The target is ABC-three component system middle component 2, from Actinomycetes.

Target sequence: MRLSALDTSFEAELRALIFLFLLDEPTDVDYLACLDTLTVNAHTFGLGQTNVNGTHRLASGELNARTHLMTQALQHMTIQGLVHYTQDNGHGRFDISDEGATLVNRLSTQYATDFFNAALETIERVDDQDTNTLTSFILTAATPGESR

Starting minibinder sequence: SNWLLVDYDKLTLEDILQMIKELREDYEEVKPLIEDPDIIEELEEGFDEIMKKLDEYKKVTSPKGKKLKAKGVVFAIFFVNIRIKEVGERERNK

Backbone model:
Amino acid sequence: MRLSALDTSFEAELRALIFLFLLDEPTDVDYLACLDTLTVNAHTFGLGQTNVNGTHRLASGELNARTHLMTQALQHMTIQGLVHYTQDNGHGRFDISDEGATLVNRLSTQYATDFFNAALETIERVDDQDTNTLTSFILTAATPGESR
Amino acid sequence: SNWLLVDYDKLTLEDILQMIKELREDYEEVKPLIEDPDIIEELEEGFDEIMKKLDEYKKVTSPKGKKLKAKGVVFAIFFVNIRIKEVGERERNK
Repeated sequence: MRLSALDTSFEAELRALIFLFLLDEPTDVDYLACLDTLTVNAHTFGLGQTNVNGTHRLASGELNARTHLMTQALQHMTIQGLVHYTQDNGHGRFDISDEGATLVNRLSTQYATDFFNAALETIERVDDQDTNTLTSFILTAATPGESR
Repeated sequence: SNWLLVDYDKLTLEDILQMIKELREDYEEVKPLIEDPDIIEELEEGFDEIMKKLDEYKKVTSPKGKKLKAKGVVFAIFFVNIRIKEVGERERNK
């Protein structure tokens, strides 16, 4: 499976930071990867009007690829002080720091604006659903045998 | 502006309306300096987006949903504020 050219490590950090800003609670990487998959493919999942990273066929491996991107982004932003890492009963969770929130409030690019609005709609529509439910929803929509 | 660290647990409708009022006042000071009508249209569309998000905020009753909608309104305000400041600086430096 190949992600779009717009899925750079910088953009993954931006997306993760926006999710943490909106969620307002410590969040694990698997949930963030589900949100990222749903948000960047929002039109495909019927959640919004556009796919912010362009339209592509949803491969069965996309969720795993996005989990890797989110993990790397969160680790890097923890080192930079943009997010906090906590461990609760062996489960790692991330939340946004004041420095991270300040960065979100200074975003001025069209990509950041479009993503912020898409993320807001996605979170509103799936807010009460857990990671297992979102994972099942994503995998049901995926095309089997297309991952690489 | 001290909008960078909004306390969303304490933010009220009155606070949001005051932010919008101040933003409109800043825009009205810059607007006469703007020669390009496309820039005026861009900024007016930004205010329309703010008002749309404000309407959505007013309709939500749950505290968690209200807080999330408040973030949407404030972000829309911040985006327009950044554009007004950029445009104002550019026009004054011509």

All structures and effects on binding described here come from computation rather than measurement.

## Round 1: position 75

The first mutation is Phe75 to Ile, in the binder's third helix, where the ring rests against target Thr113 and Phe116. The modelled interface deteriorates sharply, and the starting sequence remains the working design. The variant cannot be placed reliably on the target. Isoleucine is hydrophobic but shorter and branched, so it probably cannot replace the broad aromatic surface.

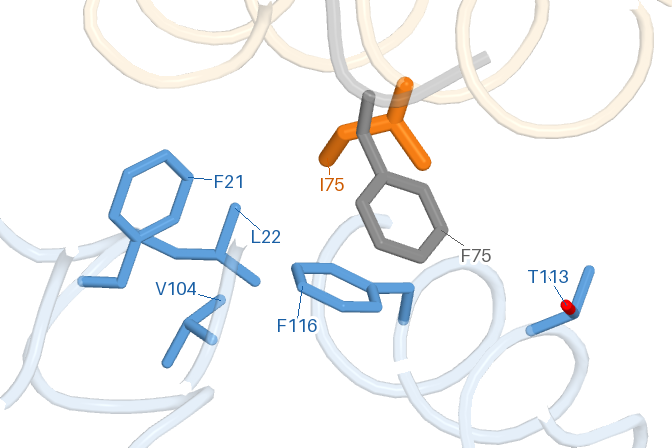
Phe75 to Ile, with the old side chain gray, the new one orange, and target residues including Thr113 and Phe116 blue. These views use one predicted model apiece and draw its polar contacts as dashes; the text follows the consensus of the predictions, so the two can differ.

## Round 2: position 68

Leu68 to Tyr alters a third-helix residue nestled among target Leu22, Leu120 and Glu124. The mutation is predicted to be damaging and is dropped. Tyrosine reaches target Ile123 and hydrogen-bonds to Asp127 but leaves Leu22, while other binder residues lose contacts with target Phe21 and Asp24. The longer side chain may lever the binder away from that patch.

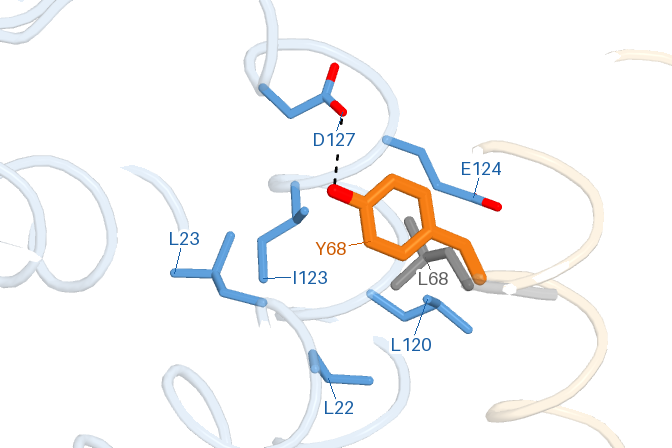
Leu68 to Tyr, with target Leu22, Leu120, Ile123, Glu124 and Asp127.

## Round 3: positions 71 and 75

Lys71 to Met is combined with Phe75 to Ile. The lysine, also in the third helix, lies against target Phe21 and Leu22, hydrogen-bonds to the Phe21 backbone and forms a salt bridge with Asp24. The pair is predicted to be severely damaging, leaving no dependable binding mode. Methionine cannot make those polar bonds, but its cost is unclear because Ile75 is already very harmful alone.

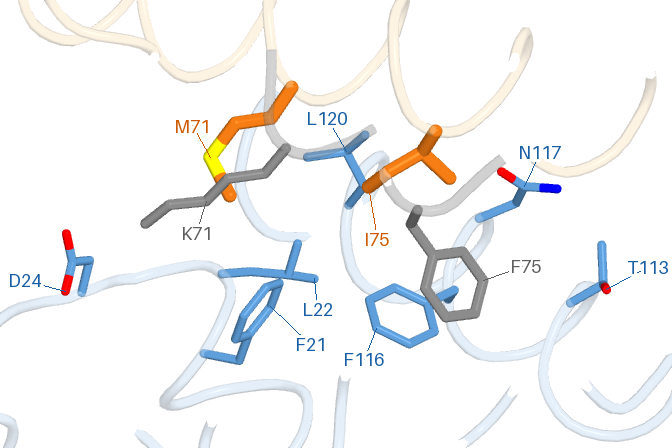
Lys71 to Met and Phe75 to Ile, with target Phe21, Leu22, Asp24, Thr113 and Phe116.

## Round 4: positions 4 and 71

Leu4 to Tyr accompanies Lys71 to Ser. Leu4, in the binder's N-terminal loop, touches target Asn105 and shares a backbone hydrogen bond with it. The modelled interface deteriorates greatly, and the binder's placement becomes uncertain. Serine is probably too short to reach target Phe21 and Asp24 as lysine does, although the effects of the mutations cannot be separated.

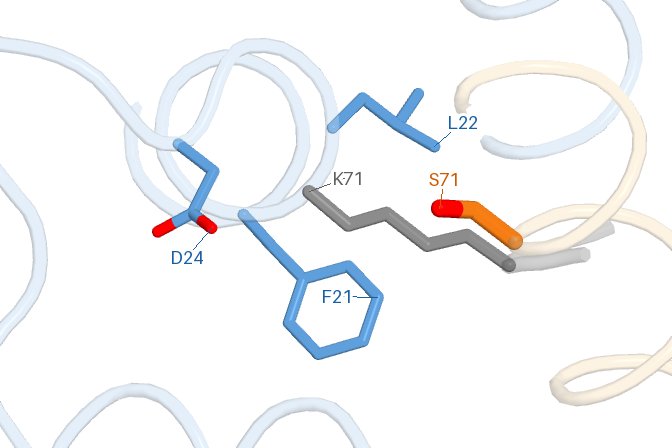
Lys71 to Ser, with target Phe21, Leu22 and Asp24.

## Round 5: position 68

Leu68 to Trp revisits the binder residue between target Leu22 and Leu120. This is predicted to be highly damaging, and no trustworthy complex emerges. The bulky indole probably does not fit the space that leucine occupies.

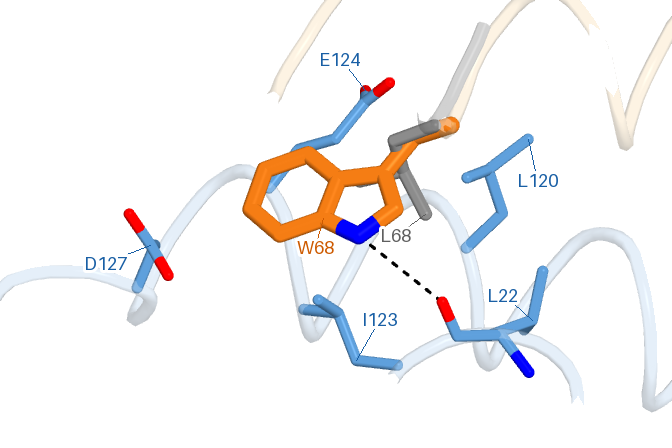
Leu68 to Trp, with target Leu22, Leu120, Ile123, Glu124 and Asp127.

## Round 6: position 68

Leu68 to Ala shortens the side chain that meets target Leu22, Leu120 and Glu124. The modelled interface deteriorates severely, with no reliable arrangement to inspect. Alanine presumably leaves a hydrophobic gap. Together with tyrosine and tryptophan, it suggests that this site wants something close to leucine's size and shape.

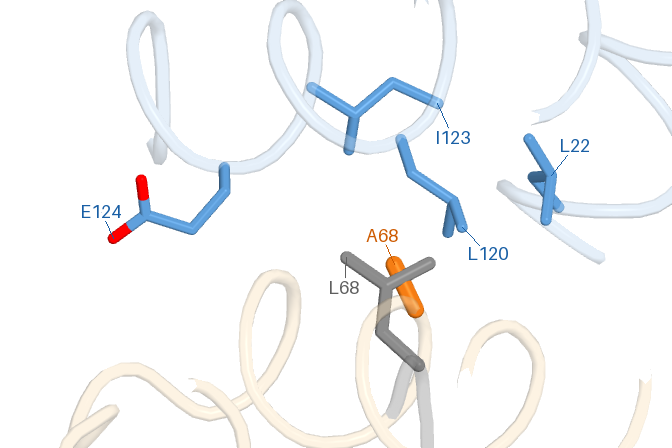
Leu68 to Ala, with target Leu22, Leu120, Ile123 and Glu124.

## Round 7: position 71

Lys71 to Ala changes only the lysine that engages target Phe21, Leu22 and Asp24. It is predicted to be very damaging, and the binder finds no convincing position. This isolates the importance of Lys71, which likely supplies both a hydrocarbon stem for packing and a charged tip for polar bonds.

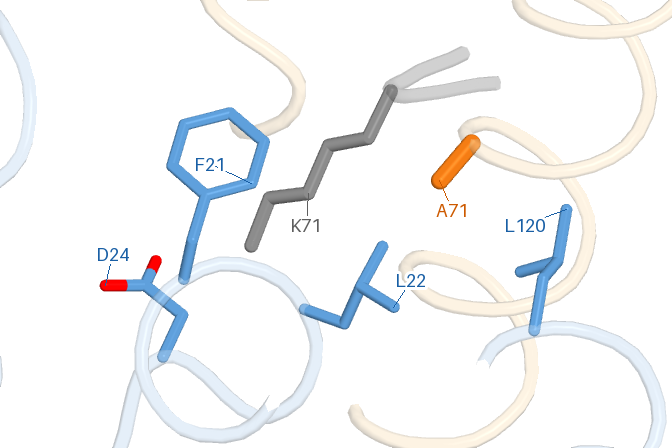
Lys71 to Ala, with target Phe21, Leu22, Asp24 and Leu120.

## Round 8: position 72

Gly72 to Phe adds a ring where the third helix only grazes target Phe116 and Leu120. A large deterioration of the modelled interface follows, and the new contacts cannot be established. Glycine may allow the helix to approach so closely that no room remains for a ring.

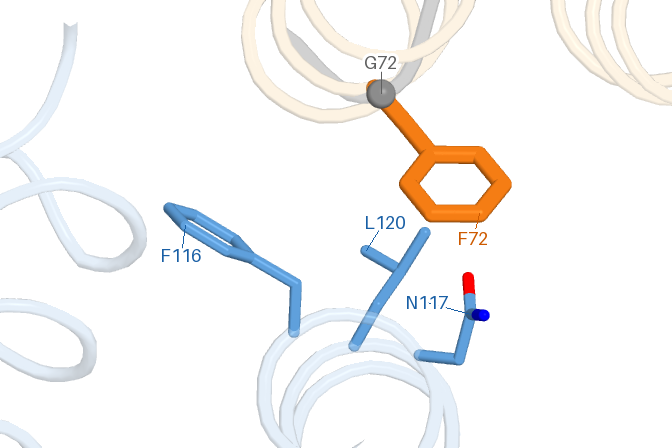
Gly72 to Phe, with target Phe116, Asn117 and Leu120.

## Round 9: positions 69 and 71

Lys69 to Asn and Lys71 to Tyr replace third-helix lysines that form salt bridges with target Glu124 and Asp24, respectively. Together they are predicted to be strongly damaging, with no well-defined complex. Removing positive charge opposite these acids is a plausible cause, though neither mutation can be blamed individually.

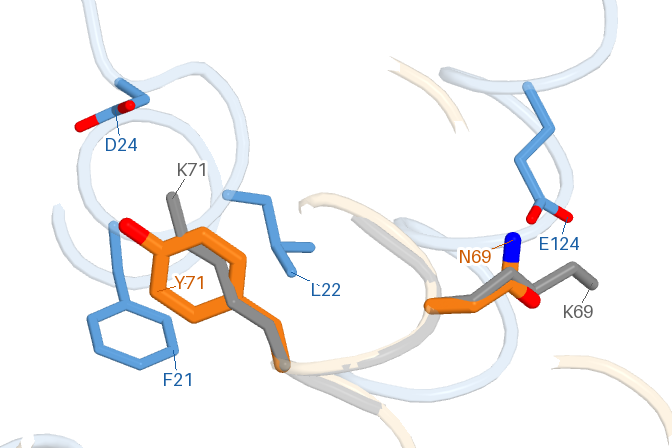
Lys69 to Asn and Lys71 to Tyr, overlaid on the working design's pose, with target Phe21, Leu22, Asp24 and Glu124.

## Round 10: position 67

Lys67 to Glu reverses the charge of a third-helix residue paired with target Asp24. The modelled interface deteriorates steeply, so the working design is still the starting sequence. Glutamate sits close to that aspartate, probably turning attraction into repulsion.

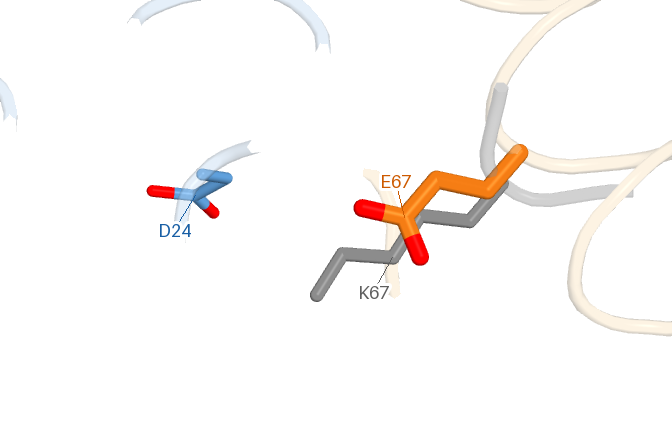
Lys67 to Glu, with target Asp24.

## Round 11: position 8

Tyr8 to Trp enlarges a ring in the binder's N-terminal loop that leans on target Phe21. The modelled interface improves, and Trp8 enters the working design. Tryptophan keeps the same partner. Binder Lys64 gains a salt bridge to target Glu25, and binder Phe75 trades target Thr113 for Phe21 and Asn105, while binder Phe79 and Ile82 lose their packing. The benefit may come from the broader ring or from this resettling; the contacts do not say which.

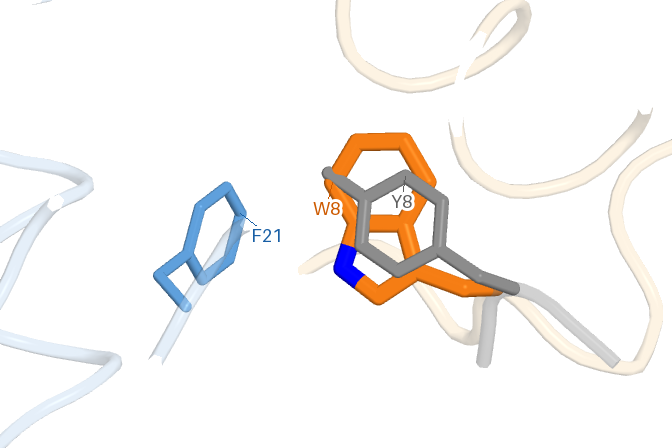
Tyr8 to Trp, with target Phe21.

## Round 12: position 64

Lys64 to Arg changes the third-helix residue now paired with target Glu25. The mutation is predicted to be tolerated, without benefit, and is not kept. Arginine retains that bridge, adds another to target Asp127 and hydrogen-bonds to the Leu23 backbone. Such polar contacts may gain little over interactions with water.

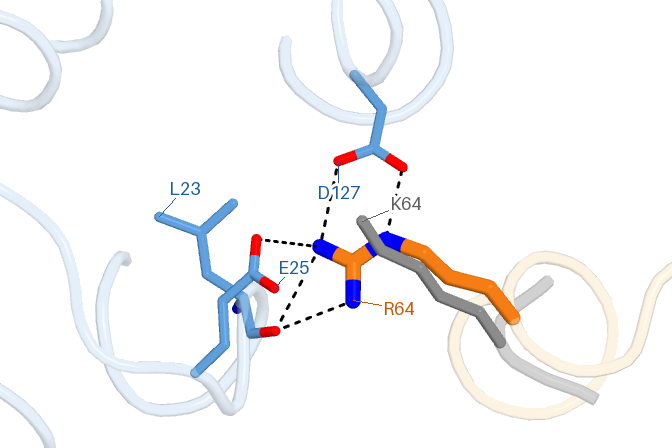
Lys64 to Arg, with target Leu23, Glu25 and Asp127.

## Round 13: positions 5 and 62

Leu5 to Glu and Ser62 to Lys affect binder loop residues with no persistent target contact. The combination is predicted to be severely damaging and is discarded. Neither new residue engages the target steadily, yet the binder shifts: its Phe75 leaves target Phe21, Val104 and Asn105, and its Trp3 meets the latter two. An indirect effect on loop shape is possible, but the contacts do not identify the cause.

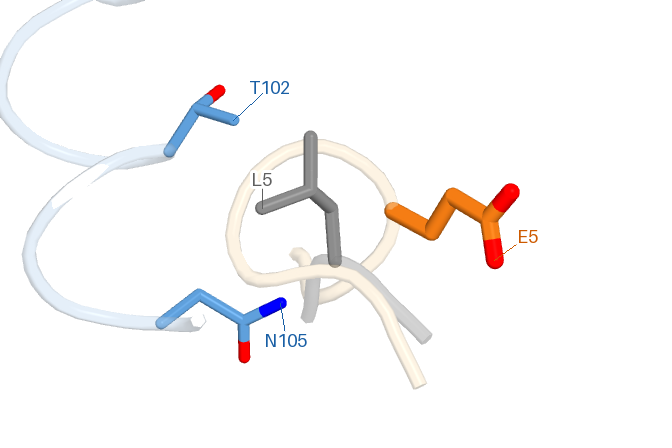
Leu5 to Glu, with target Thr102 and Asn105.

## Round 14: position 78

Phe78 to Asn replaces a third-helix ring that only brushes target Asn105. It is predicted to be advantageous and is carried forward. The new amide hydrogen-bonds to Asn105, probably suiting this polar neighbour better than an underused hydrophobic ring. Among other adjustments, binder Leu5 reaches target Asp98, binder Leu68 reaches target Ile123, and binder Lys64 switches from target Glu25 to Asp128.

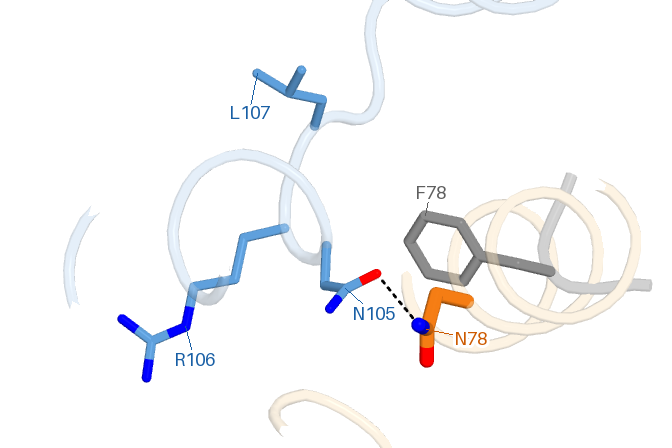
Phe78 to Asn, with target Asn105, Arg106 and Leu107.

## Round 15: positions 3 and 8

Trp3 to Asn is paired with Trp8 to Tyr in the binder's N-terminal loop. Trp3 has only a glancing contact with target Asn105, while Trp8 rests on target Phe21. The modelled interface is essentially unchanged, and the working design keeps both tryptophans. Each replacement preserves its predecessor's contact, suggesting that either ring can serve at position 8 in this background.

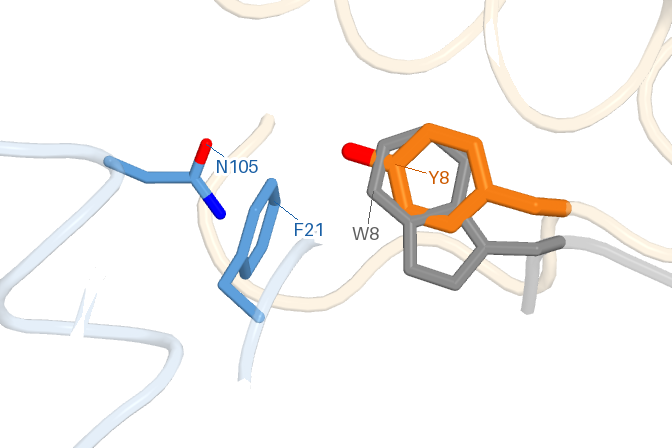
Trp8 to Tyr, with target Phe21 and Asn105.

## Round 16: positions 8 and 69

Trp8 to Tyr now comes with Lys69 to Arg. The tryptophan contacts target Phe21, and the lysine bridges to target Glu124. The modelled interface improves, and both mutations are adopted. Tyr8 keeps target Phe21 and hydrogen-bonds to Asn105. Arg69 lies against target Leu120 and bridges to Glu121 as well as Glu124, although binder Glu56 now approaches the like-charged Glu121. The previous round hints that arginine's broad charged group contributes, but no variant tests it alone.

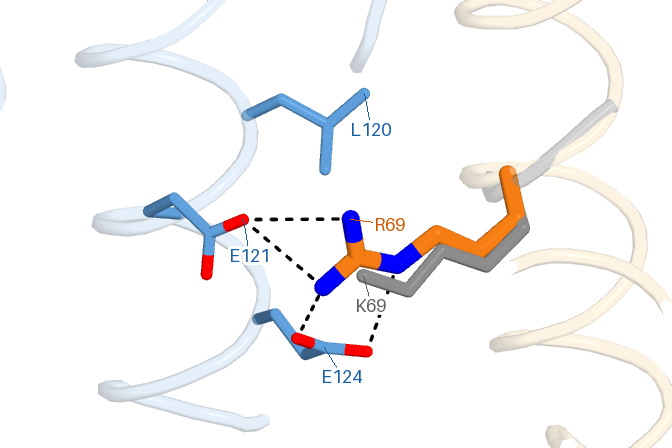
Lys69 to Arg, with target Leu120, Glu121 and Glu124.

## Round 17: position 4

Leu4 to Glu changes a binder loop residue that now touches target Thr102, Asn105 and Arg106. The modelled interface holds about level, so leucine stays. Glutamate preserves these contacts and the backbone hydrogen bond to Asn105, and adds a salt bridge with Arg106. The cost of drawing a charge out of water may offset that gain.

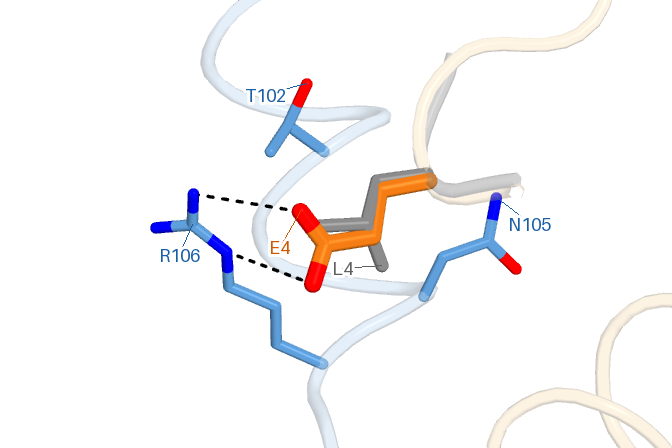
Leu4 to Glu, with target Thr102, Asn105 and Arg106.

## Round 18: position 79

Phe79 to Asn replaces a third-helix ring lying on target Ser108. It is predicted to be tolerated but offers no advantage, and is not retained. Asparagine still touches Ser108 and hydrogen-bonds to target Thr113 and the Leu107 backbone. Binder Phe75 meanwhile loses target Val104 and Leu107, so polar gains may balance packing losses.

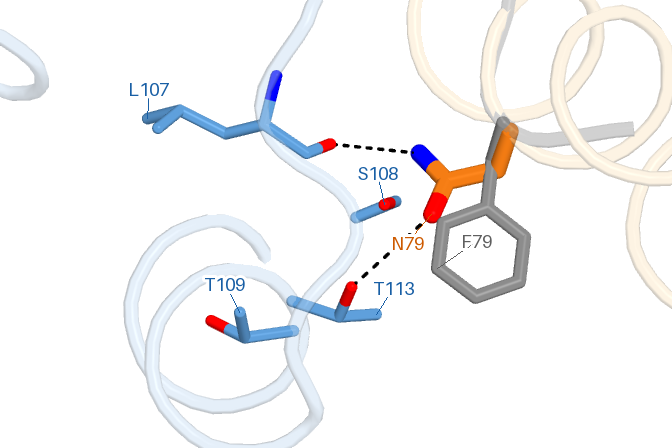
Phe79 to Asn, with target Leu107, Ser108, Thr109 and Thr113.

## The final design and what the target favors

The best design overall is that of round 16: SNWLLVDYDKLTLEDILQMIKELREDYEEVKPLIEDPDIIEELEEGFDEIMKKLDEYKKVTSPKGKKLRAKGVVFAINFVNIRIKEVGERERNK

It differs from the start by Lys69 to Arg and Phe78 to Asn, position 8 having returned to tyrosine. Its modelled interface is greatly improved and confidently predicted.

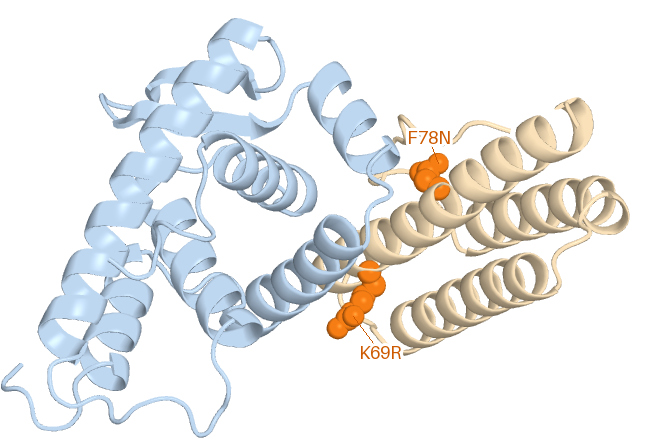
The final complex, with the target pale blue, the binder pale orange and side chains that differ from the start as orange spheres.

The predictions favor a binder whose third helix offers closely fitted hydrophobic side chains: leucine at 68 against target Leu22 and Leu120, and phenylalanine at 75 against target Thr113 and Phe116, with glycine at 72 between them. Around these they favor positive charge, with Lys67 and Lys71 facing target Asp24 and, probably, arginine at 69 facing target Glu121 and Glu124. Target Asn105 suits a hydrogen-bonding amide at binder position 78, and target Phe21 suits an aromatic ring at position 8.

Binder positions 4, 64 and 79 accept the alternatives tried, although extra polar contacts there bring no predicted gain. The changes to avoid are enlarging or shrinking Leu68, adding a bulky ring at 72, replacing Phe75 with isoleucine, truncating Lys71 and placing an acid at 67. Charging loop positions 5 and 62 together is also disfavored, even though neither has a steady target contact when mutated.